The target is a PRD domain-containing protein from Paenibacillus, possibly a single domain of it. Its site is largely helical, with flanking loops, and mixes hydrophobic and charged side chains.

Target sequence: MFNLNEVMEEIPQKTEASAEKLEIVQTLLTDLRLMSEDISLSIPHTKAVIIGIHLLAFLRRVDLDEYLPEIEPEMFEELSTESIELSKRLFSSYQFPPTRKLDDAEVFFLAVHFEAAKSN

The binder is a nanobody, with starting sequence: QVQLQESGGGLVQAGGSLRLSCAASGSIFSLNTEGWYRQAPGKQRELVAAIFLGVLIFYANSVKGRFTISRDNAANTVYLQMNSLKPEDTAVYYCNVLRPAYDRPAGDYWGQGTQVTVSS

Predicted structure:
Amino acid sequence: MFNLNEVMEEIPQKTEASAEKLEIVQTLLTDLRLMSEDISLSIPHTKAVIIGIHLLAFLRRVDLDEYLPEIEPEMFEELSTESIELSKRLFSSYQFPPTRKLDDAEVFFLAVHFEAAKSN
Amino acid sequence: QVQLQESGGGLVQAGGSLRLSCAASGSIFSLNTEGWYRQAPGKQRELVAAIFLGVLIFYANSVKGRFTISRDNAANTVYLQMNSLKPEDTAVYYCNVLRPAYDRPAGDYWGQGTQVTVSS
Repeated sequence: MFNLNEVMEEIPQKTEASAEKLEIVQTLLTDLRLMSEDISLSIPHTKAVIIGIHLLAFLRRVDLDEYLPEIEPEMFEELSTESIELSKRLFSSYQFPPTRKLDDAEVFFLAVHFEAAKSN
Repeated sequence: QVQLQESGGGLVQAGGSLRLSCAASGSIFSLNTEGWYRQAPGKQRELVAAIFLGVLIFYANSVKGRFTISRDNAANTVYLQMNSLKPEDTAVYYCNVLRPAYDRPAGDYWGQGTQVTVSS
């Protein structure tokens, strides 16, 4: 399982981020540690850094009212139910602006990171 | 920015094989989704195969068992090995790279396409 302090030190070395967004990501990764422990998923340091960078990109997409490309529904068949549910659960802990709703592409791409953690 | 260059298309008899290549510049493949799409005349572009974040592989049902997607990280190149080709596989094949964790906007990059023609 990743160390939150070490991950949060590395993320700004890899990408630009405001202090505000880093604080949101720290909260999300704190939640992710607890949620992944509940399902016995061990997320290593390198994958946690990548997930944090992805969450920053998500927050920037929210700010800019941008969306990832639509995904084909069949793509979800390649993911475990566990990874999909973890993705949905993490996003449910994030306070979306009133004008933005969670779309399937965001659920899918975050779930791929969780699926990858199961294999390593 | 990612620049994509496809190669390996051409004319082949039914039952034959082709290997498509997609050379990428400036990419970090471990954080990308790489895919092959195809578009036949008068049809919508469809996903053929994809590698998600270097770990999960998807194939359209129409190509399962016949096509193999792979990548060479050292060469920054994604391949599509196409075996047991059928006239129905005739299309322009496009390489696609998505970088959801790094790029603004969304980081959806496309090659110019390469023609594959399968004669009966």

Both chains are numbered sequentially, with no antibody numbering scheme. Every structure and outcome here is computed, not measured. Each variant is built on the best design so far, the incumbent, and compared with it; all mutations are in the binder.

Q: What do Y102V and D103H do together in CDR3?

A: The variant scores below the incumbent, here the starting design. Tyr102 only grazes the target's Ile53, and Asp103 has no lasting partner. The variant cannot be placed reliably on the target, which such sparse contacts do not explain.

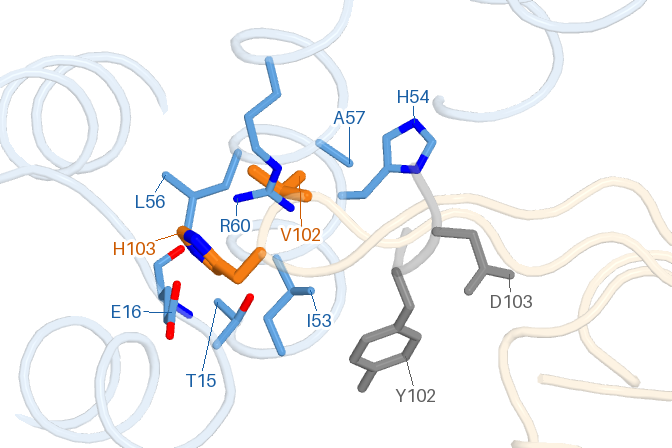
Y102V and D103H, overlaid on the earlier pose near target Thr15, Ile53 and Arg60, with old side chains gray, new ones orange and target residues blue. Here and below, any dashes link polar atoms that lie close in one sampled model; the discussion ignores those that don't recur across predictions.

Q: And D103H alone?

A: It is expected to reduce affinity. Replacing this acid with histidine is enough to leave the pose uncertain, although Asp103 has no regular contact to lose.

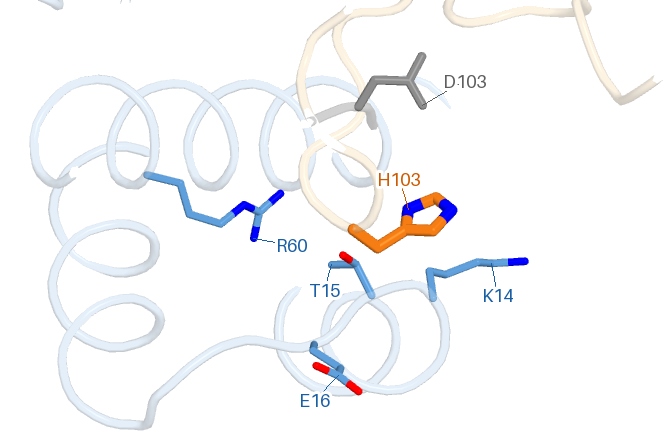
D103H, overlaid on the earlier pose near target Thr15, Glu16 and Arg60.

Q: How does P100W fare in CDR3?

A: It scores below the incumbent. Pro100 nestles against the target's His54, Leu68 and Phe109, and its backbone hydrogen-bonds to Arg61. No dependable pose emerges with tryptophan, which may be too bulky for this space.

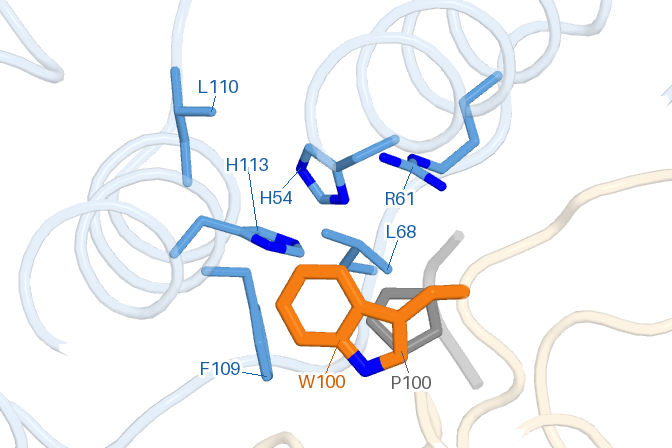
P100W with target His54, Arg61, Leu68 and Phe109.

Q: What follows from F52L in CDR2 with L98Y in CDR3?

A: The pair is expected to reduce affinity. Phe52 covers the target's Met75, Phe108, Phe109 and Val112, while Leu98 meets Pro69 and Phe109. Either mutation could disturb this hydrophobic patch, but the variant's placement is too uncertain to tell.

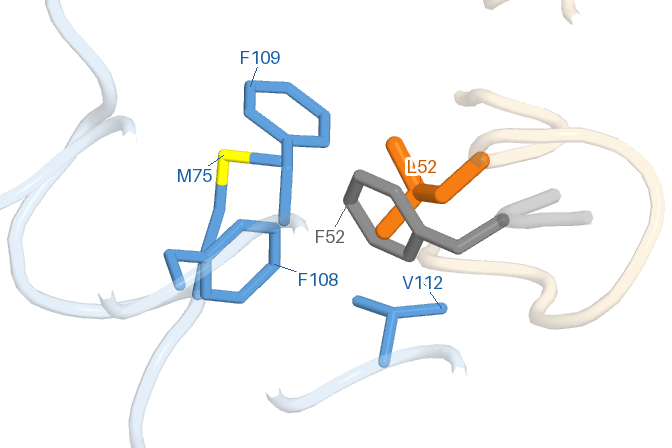
F52L with target Met75, Phe108, Phe109 and Val112.

Q: What about L98D alone?

A: This scores below the incumbent and yields no trustworthy pose. Aspartate puts a charge where leucine lies against the target's Pro69 and Phe109, which probably cannot compensate for the water it must shed.

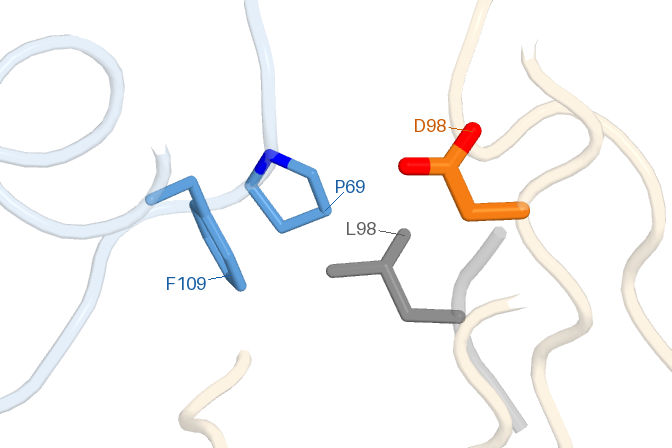
L98D with target Pro69 and Phe109.

Q: How do P100I, A101R and D103H combine in CDR3?

A: They are expected to reduce affinity. Pro100 and Ala101 both touch the target's His54 in the incumbent; the variant has no clear pose. D103H is unfavorable by itself, so this says little about the other two.

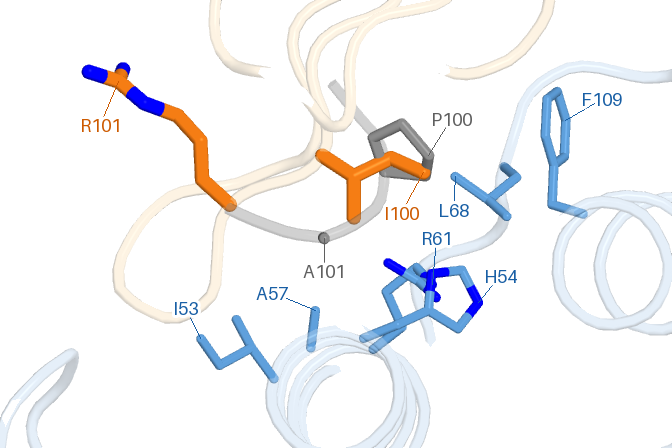
P100I and A101R with target His54, Ala57, Arg61 and Leu68.

Q: What happens with L53N in CDR2, plus L98Y and P100M?

A: The variant scores below the incumbent, its pose unresolved. Leu53 rests against the target's Val112 and His113, where polar asparagine may fit poorly. However, Leu98 and Pro100, both neighbors of target Phe109, change too, so no single cause emerges.

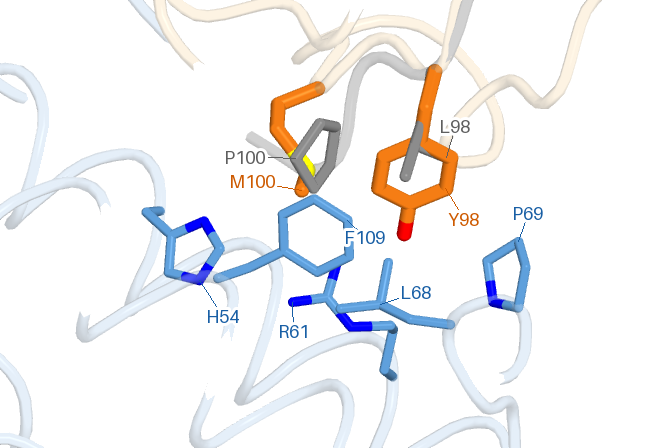
P100M and L98Y, overlaid on the earlier pose near target Leu68, Pro69 and Phe109.

Q: What is the effect of L53I and L56G in CDR2?

A: They are expected to reduce affinity, and the pose is doubtful. Both binder leucines contact the target's Val112. Isoleucine reshapes one side chain and glycine removes the other, plausibly leaving that hydrophobic surface less well covered.

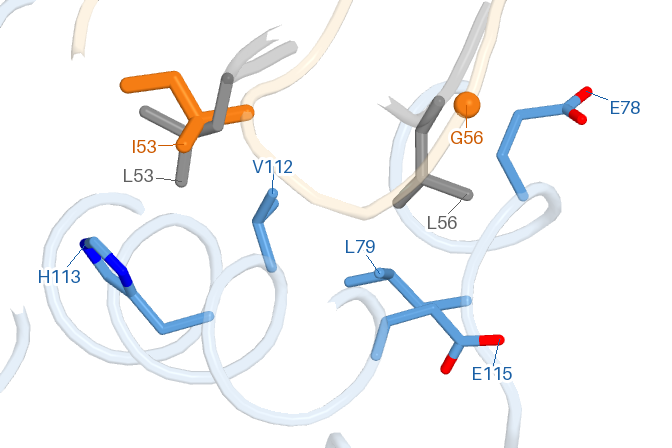
L53I and L56G, overlaid on the earlier pose near target Leu79, Val112 and His113.

Q: How does F52V fare alongside Y102V?

A: The pair scores above the incumbent and replaces it. Val52 keeps the target's Phe108, Phe109 and Val112 but gives up Met75, while Val102 brushes Arg60 where tyrosine brushed Ile53. The binder's Leu47, Leu53 and Phe58 gain target Glu72, Phe109 and Met75 respectively, and its Leu31 leaves Ile50. Smaller side chains may let their neighbors settle closer, though neither mutation is isolated.

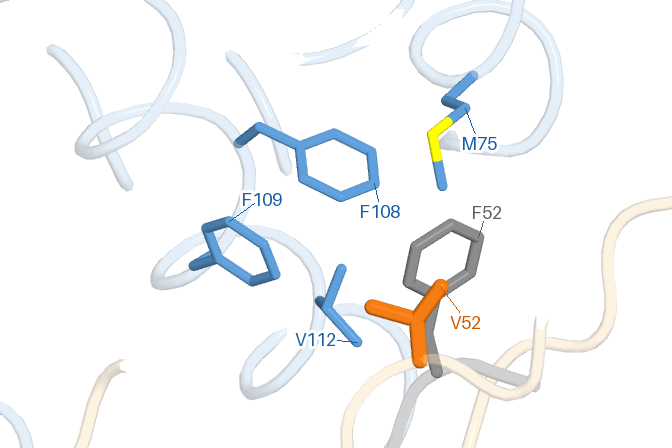
F52V with target Met75, Phe108, Phe109 and Val112.

Q: What does D108Q do in CDR3?

A: It is expected to enhance affinity and is carried forward. Both side chains contact the target's Pro69, a nonpolar ring that may suit a neutral neighbor better than a charged one. Elsewhere, the binder's Leu31 regains target Ile50, its Leu56 reaches Phe108, and its Asp103 hydrogen-bonds to Thr15.

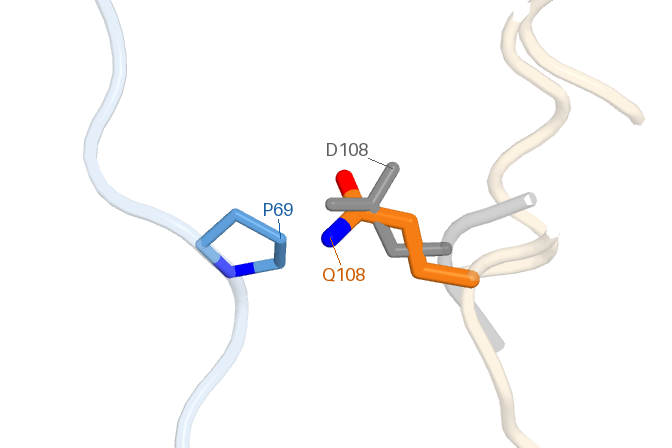
D108Q with target Pro69.

Q: What comes of V55E in CDR2 with P100I?

A: This variant scores above the incumbent and takes over. Glu55 keeps valine's contact with the target's Ala116, adds Val112 and forms a salt bridge with Lys47. Ile100 retains target Leu68 but loses Phe109 and the backbone bond to Arg61. The binder's Leu31 shifts from target Ile50 to Ile53 and His54, while its Ala101 leaves His54. The charge pair is a plausible source of the gain, but the mutations are not tested separately.

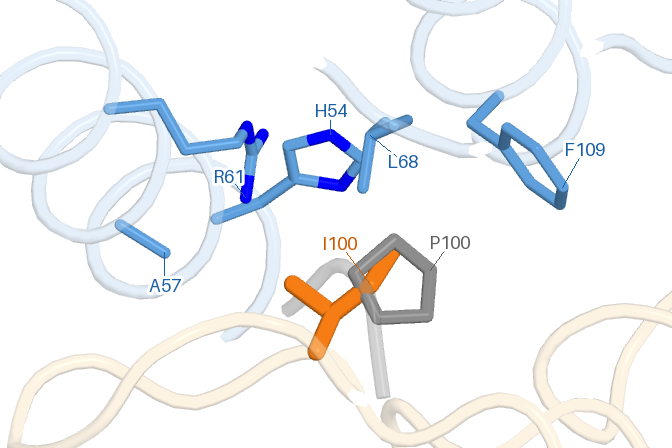
P100I with target His54, Arg61, Leu68 and Phe109.

Q: What about L31G in CDR1 with D103H?

A: Together they are expected to reduce affinity. Glycine forfeits Leu31's contacts with the target's Ile53 and His54. His103 hydrogen-bonds to target Thr15 and touches Glu16, where aspartate only skimmed Arg60, and the binder's Glu55 gains a hydrogen bond to His113. These additions may not repay the lost hydrophobic contact, or histidine may itself be costly.

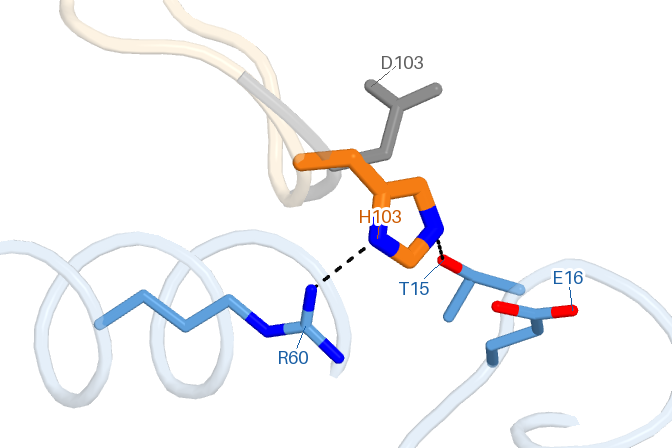
D103H with target Thr15, Glu16 and Arg60.

Q: How do R99Q, A101R and D103H perform in CDR3?

A: They score below the incumbent. Position 99 stays unengaged, and Arg101, like alanine, only grazes the target's Ala57. His103 hydrogen-bonds to target Thr15 and the Glu16 backbone, but the binder's Val102 loses Ile53 and Ala57, and its Glu55 loses Val112. Again, extra hydrogen bonds accompany lost packing, and no one mutation can be blamed.

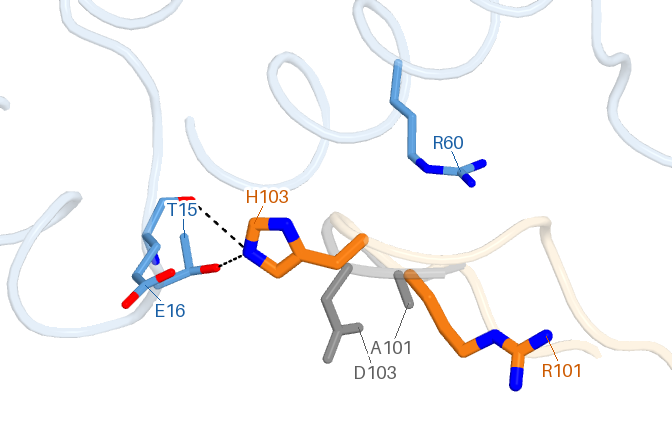
D103H and A101R with target Thr15, Glu16 and Arg60.

Q: What do L98I and R104N do in CDR3?

A: Predicted affinity is about unchanged, so the incumbent stays. Ile98 preserves the contacts with target Pro69 and Phe109, as a similar hydrophobic residue might. Asn104 loses arginine's backbone hydrogen bond to target Arg60, perhaps offset by the binder's Ile100 gaining His54 and a backbone bond to Arg61.

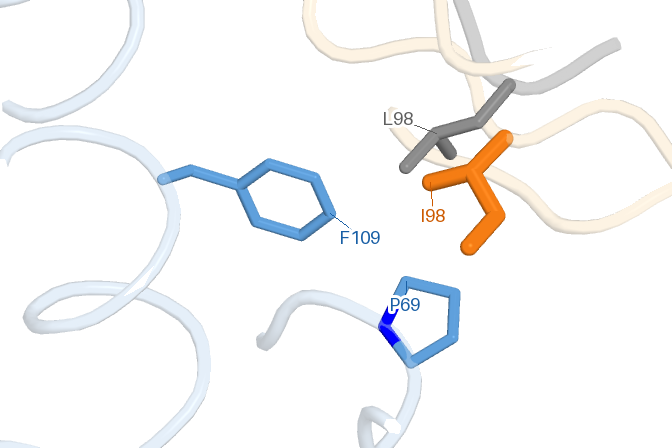
L98I with target Pro69 and Phe109.

Q: What follows from E34M in CDR1, F58Y in CDR2 and G107Q in CDR3?

A: The trio is expected to enhance affinity and becomes the incumbent. Tyr58 keeps the target's Met75 and Glu78 but drops Glu74. The binder's Leu56 gains target Leu79 and Phe108, while its Glu55 loses Val112. Positions 34 and 107 make no consistent target contact before or after, so any contribution is presumably indirect; the credit cannot be divided.

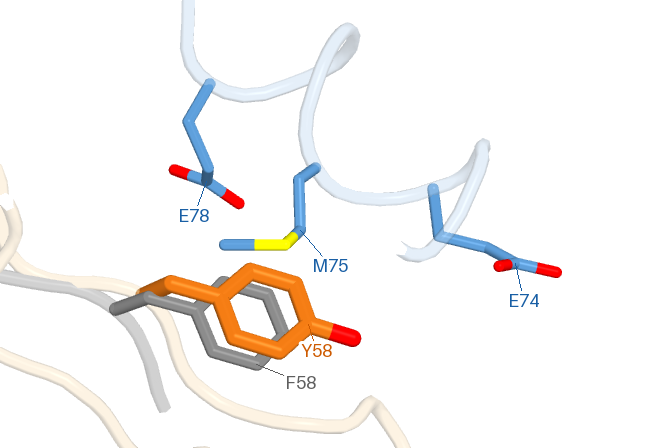
F58Y with target Glu74, Met75 and Glu78.

Q: What does V102T do in CDR3?

A: It scores about level with the incumbent and is not kept. Similar in shape to valine, threonine retains the target's Thr15, Leu56 and Ala57, adding contact with Ile53 and a hydrogen bond to Thr15. The cost of partly burying a hydroxyl may cancel that benefit.

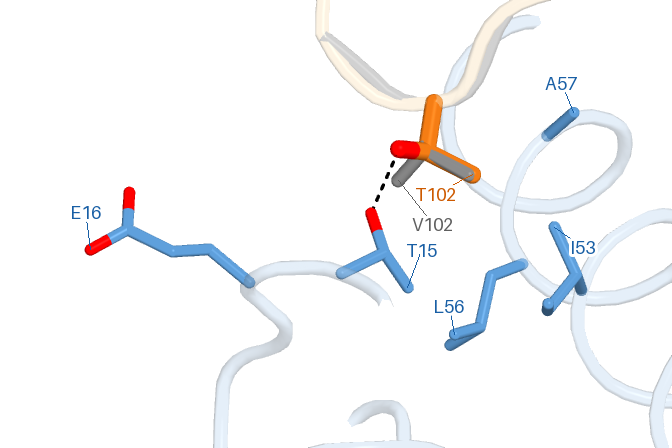
V102T with target Thr15, Ile53, Leu56 and Ala57.

The best design carries E34M, F52V, V55E, F58Y, P100I, Y102V, G107Q and D108Q. It scores far above the start, with a confidently predicted interface.

Final sequence: QVQLQESGGGLVQAGGSLRLSCAASGSIFSLNTMGWYRQAPGKQRELVAAIVLGELIYYANSVKGRFTISRDNAANTVYLQMNSLKPEDTAVYYCNVLRIAVDRPAQQYWGQGTQVTVSS

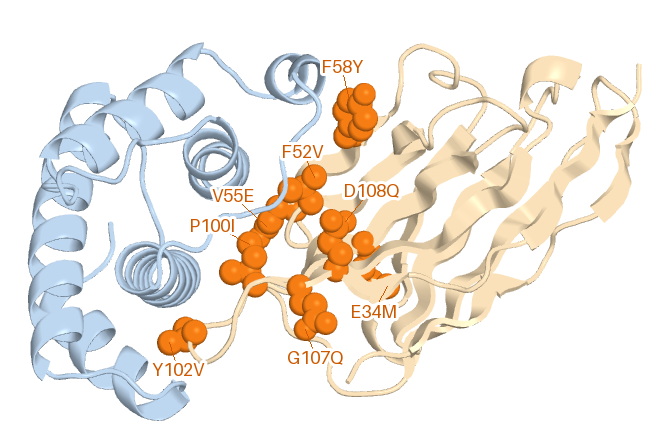
The final complex, target pale blue and binder pale orange, with side chains that differ from the start as orange spheres.

The predictions favor hydrophobic coverage of the target's Phe108, Phe109 and Val112 by the binder's Val52, Leu53 and Leu56, with its Leu47 and Tyr58 against Met75. Binder position 98 suits leucine or isoleucine against target Pro69 and Phe109, and position 108 prefers neutral glutamine to aspartate. The binder's Leu31 covers target Ile53 and His54, its Ile100 meets Leu68, and position 102 accepts compact valine or threonine beside Ala57. Complementary charges complete the modelled interface: binder Glu55 pairs with target Lys47, and binder Lys64 with target Glu78.

The predictions disfavor aspartate at binder position 98, tryptophan at 100 and histidine at 103. Tyrosine at 98, arginine at 101 and glycine at 31 or 56 are also suspect, though they appear only in combinations. Added hydrogen bonds near the target's Thr15 do not reliably raise predicted affinity, especially when hydrophobic contact is lost elsewhere.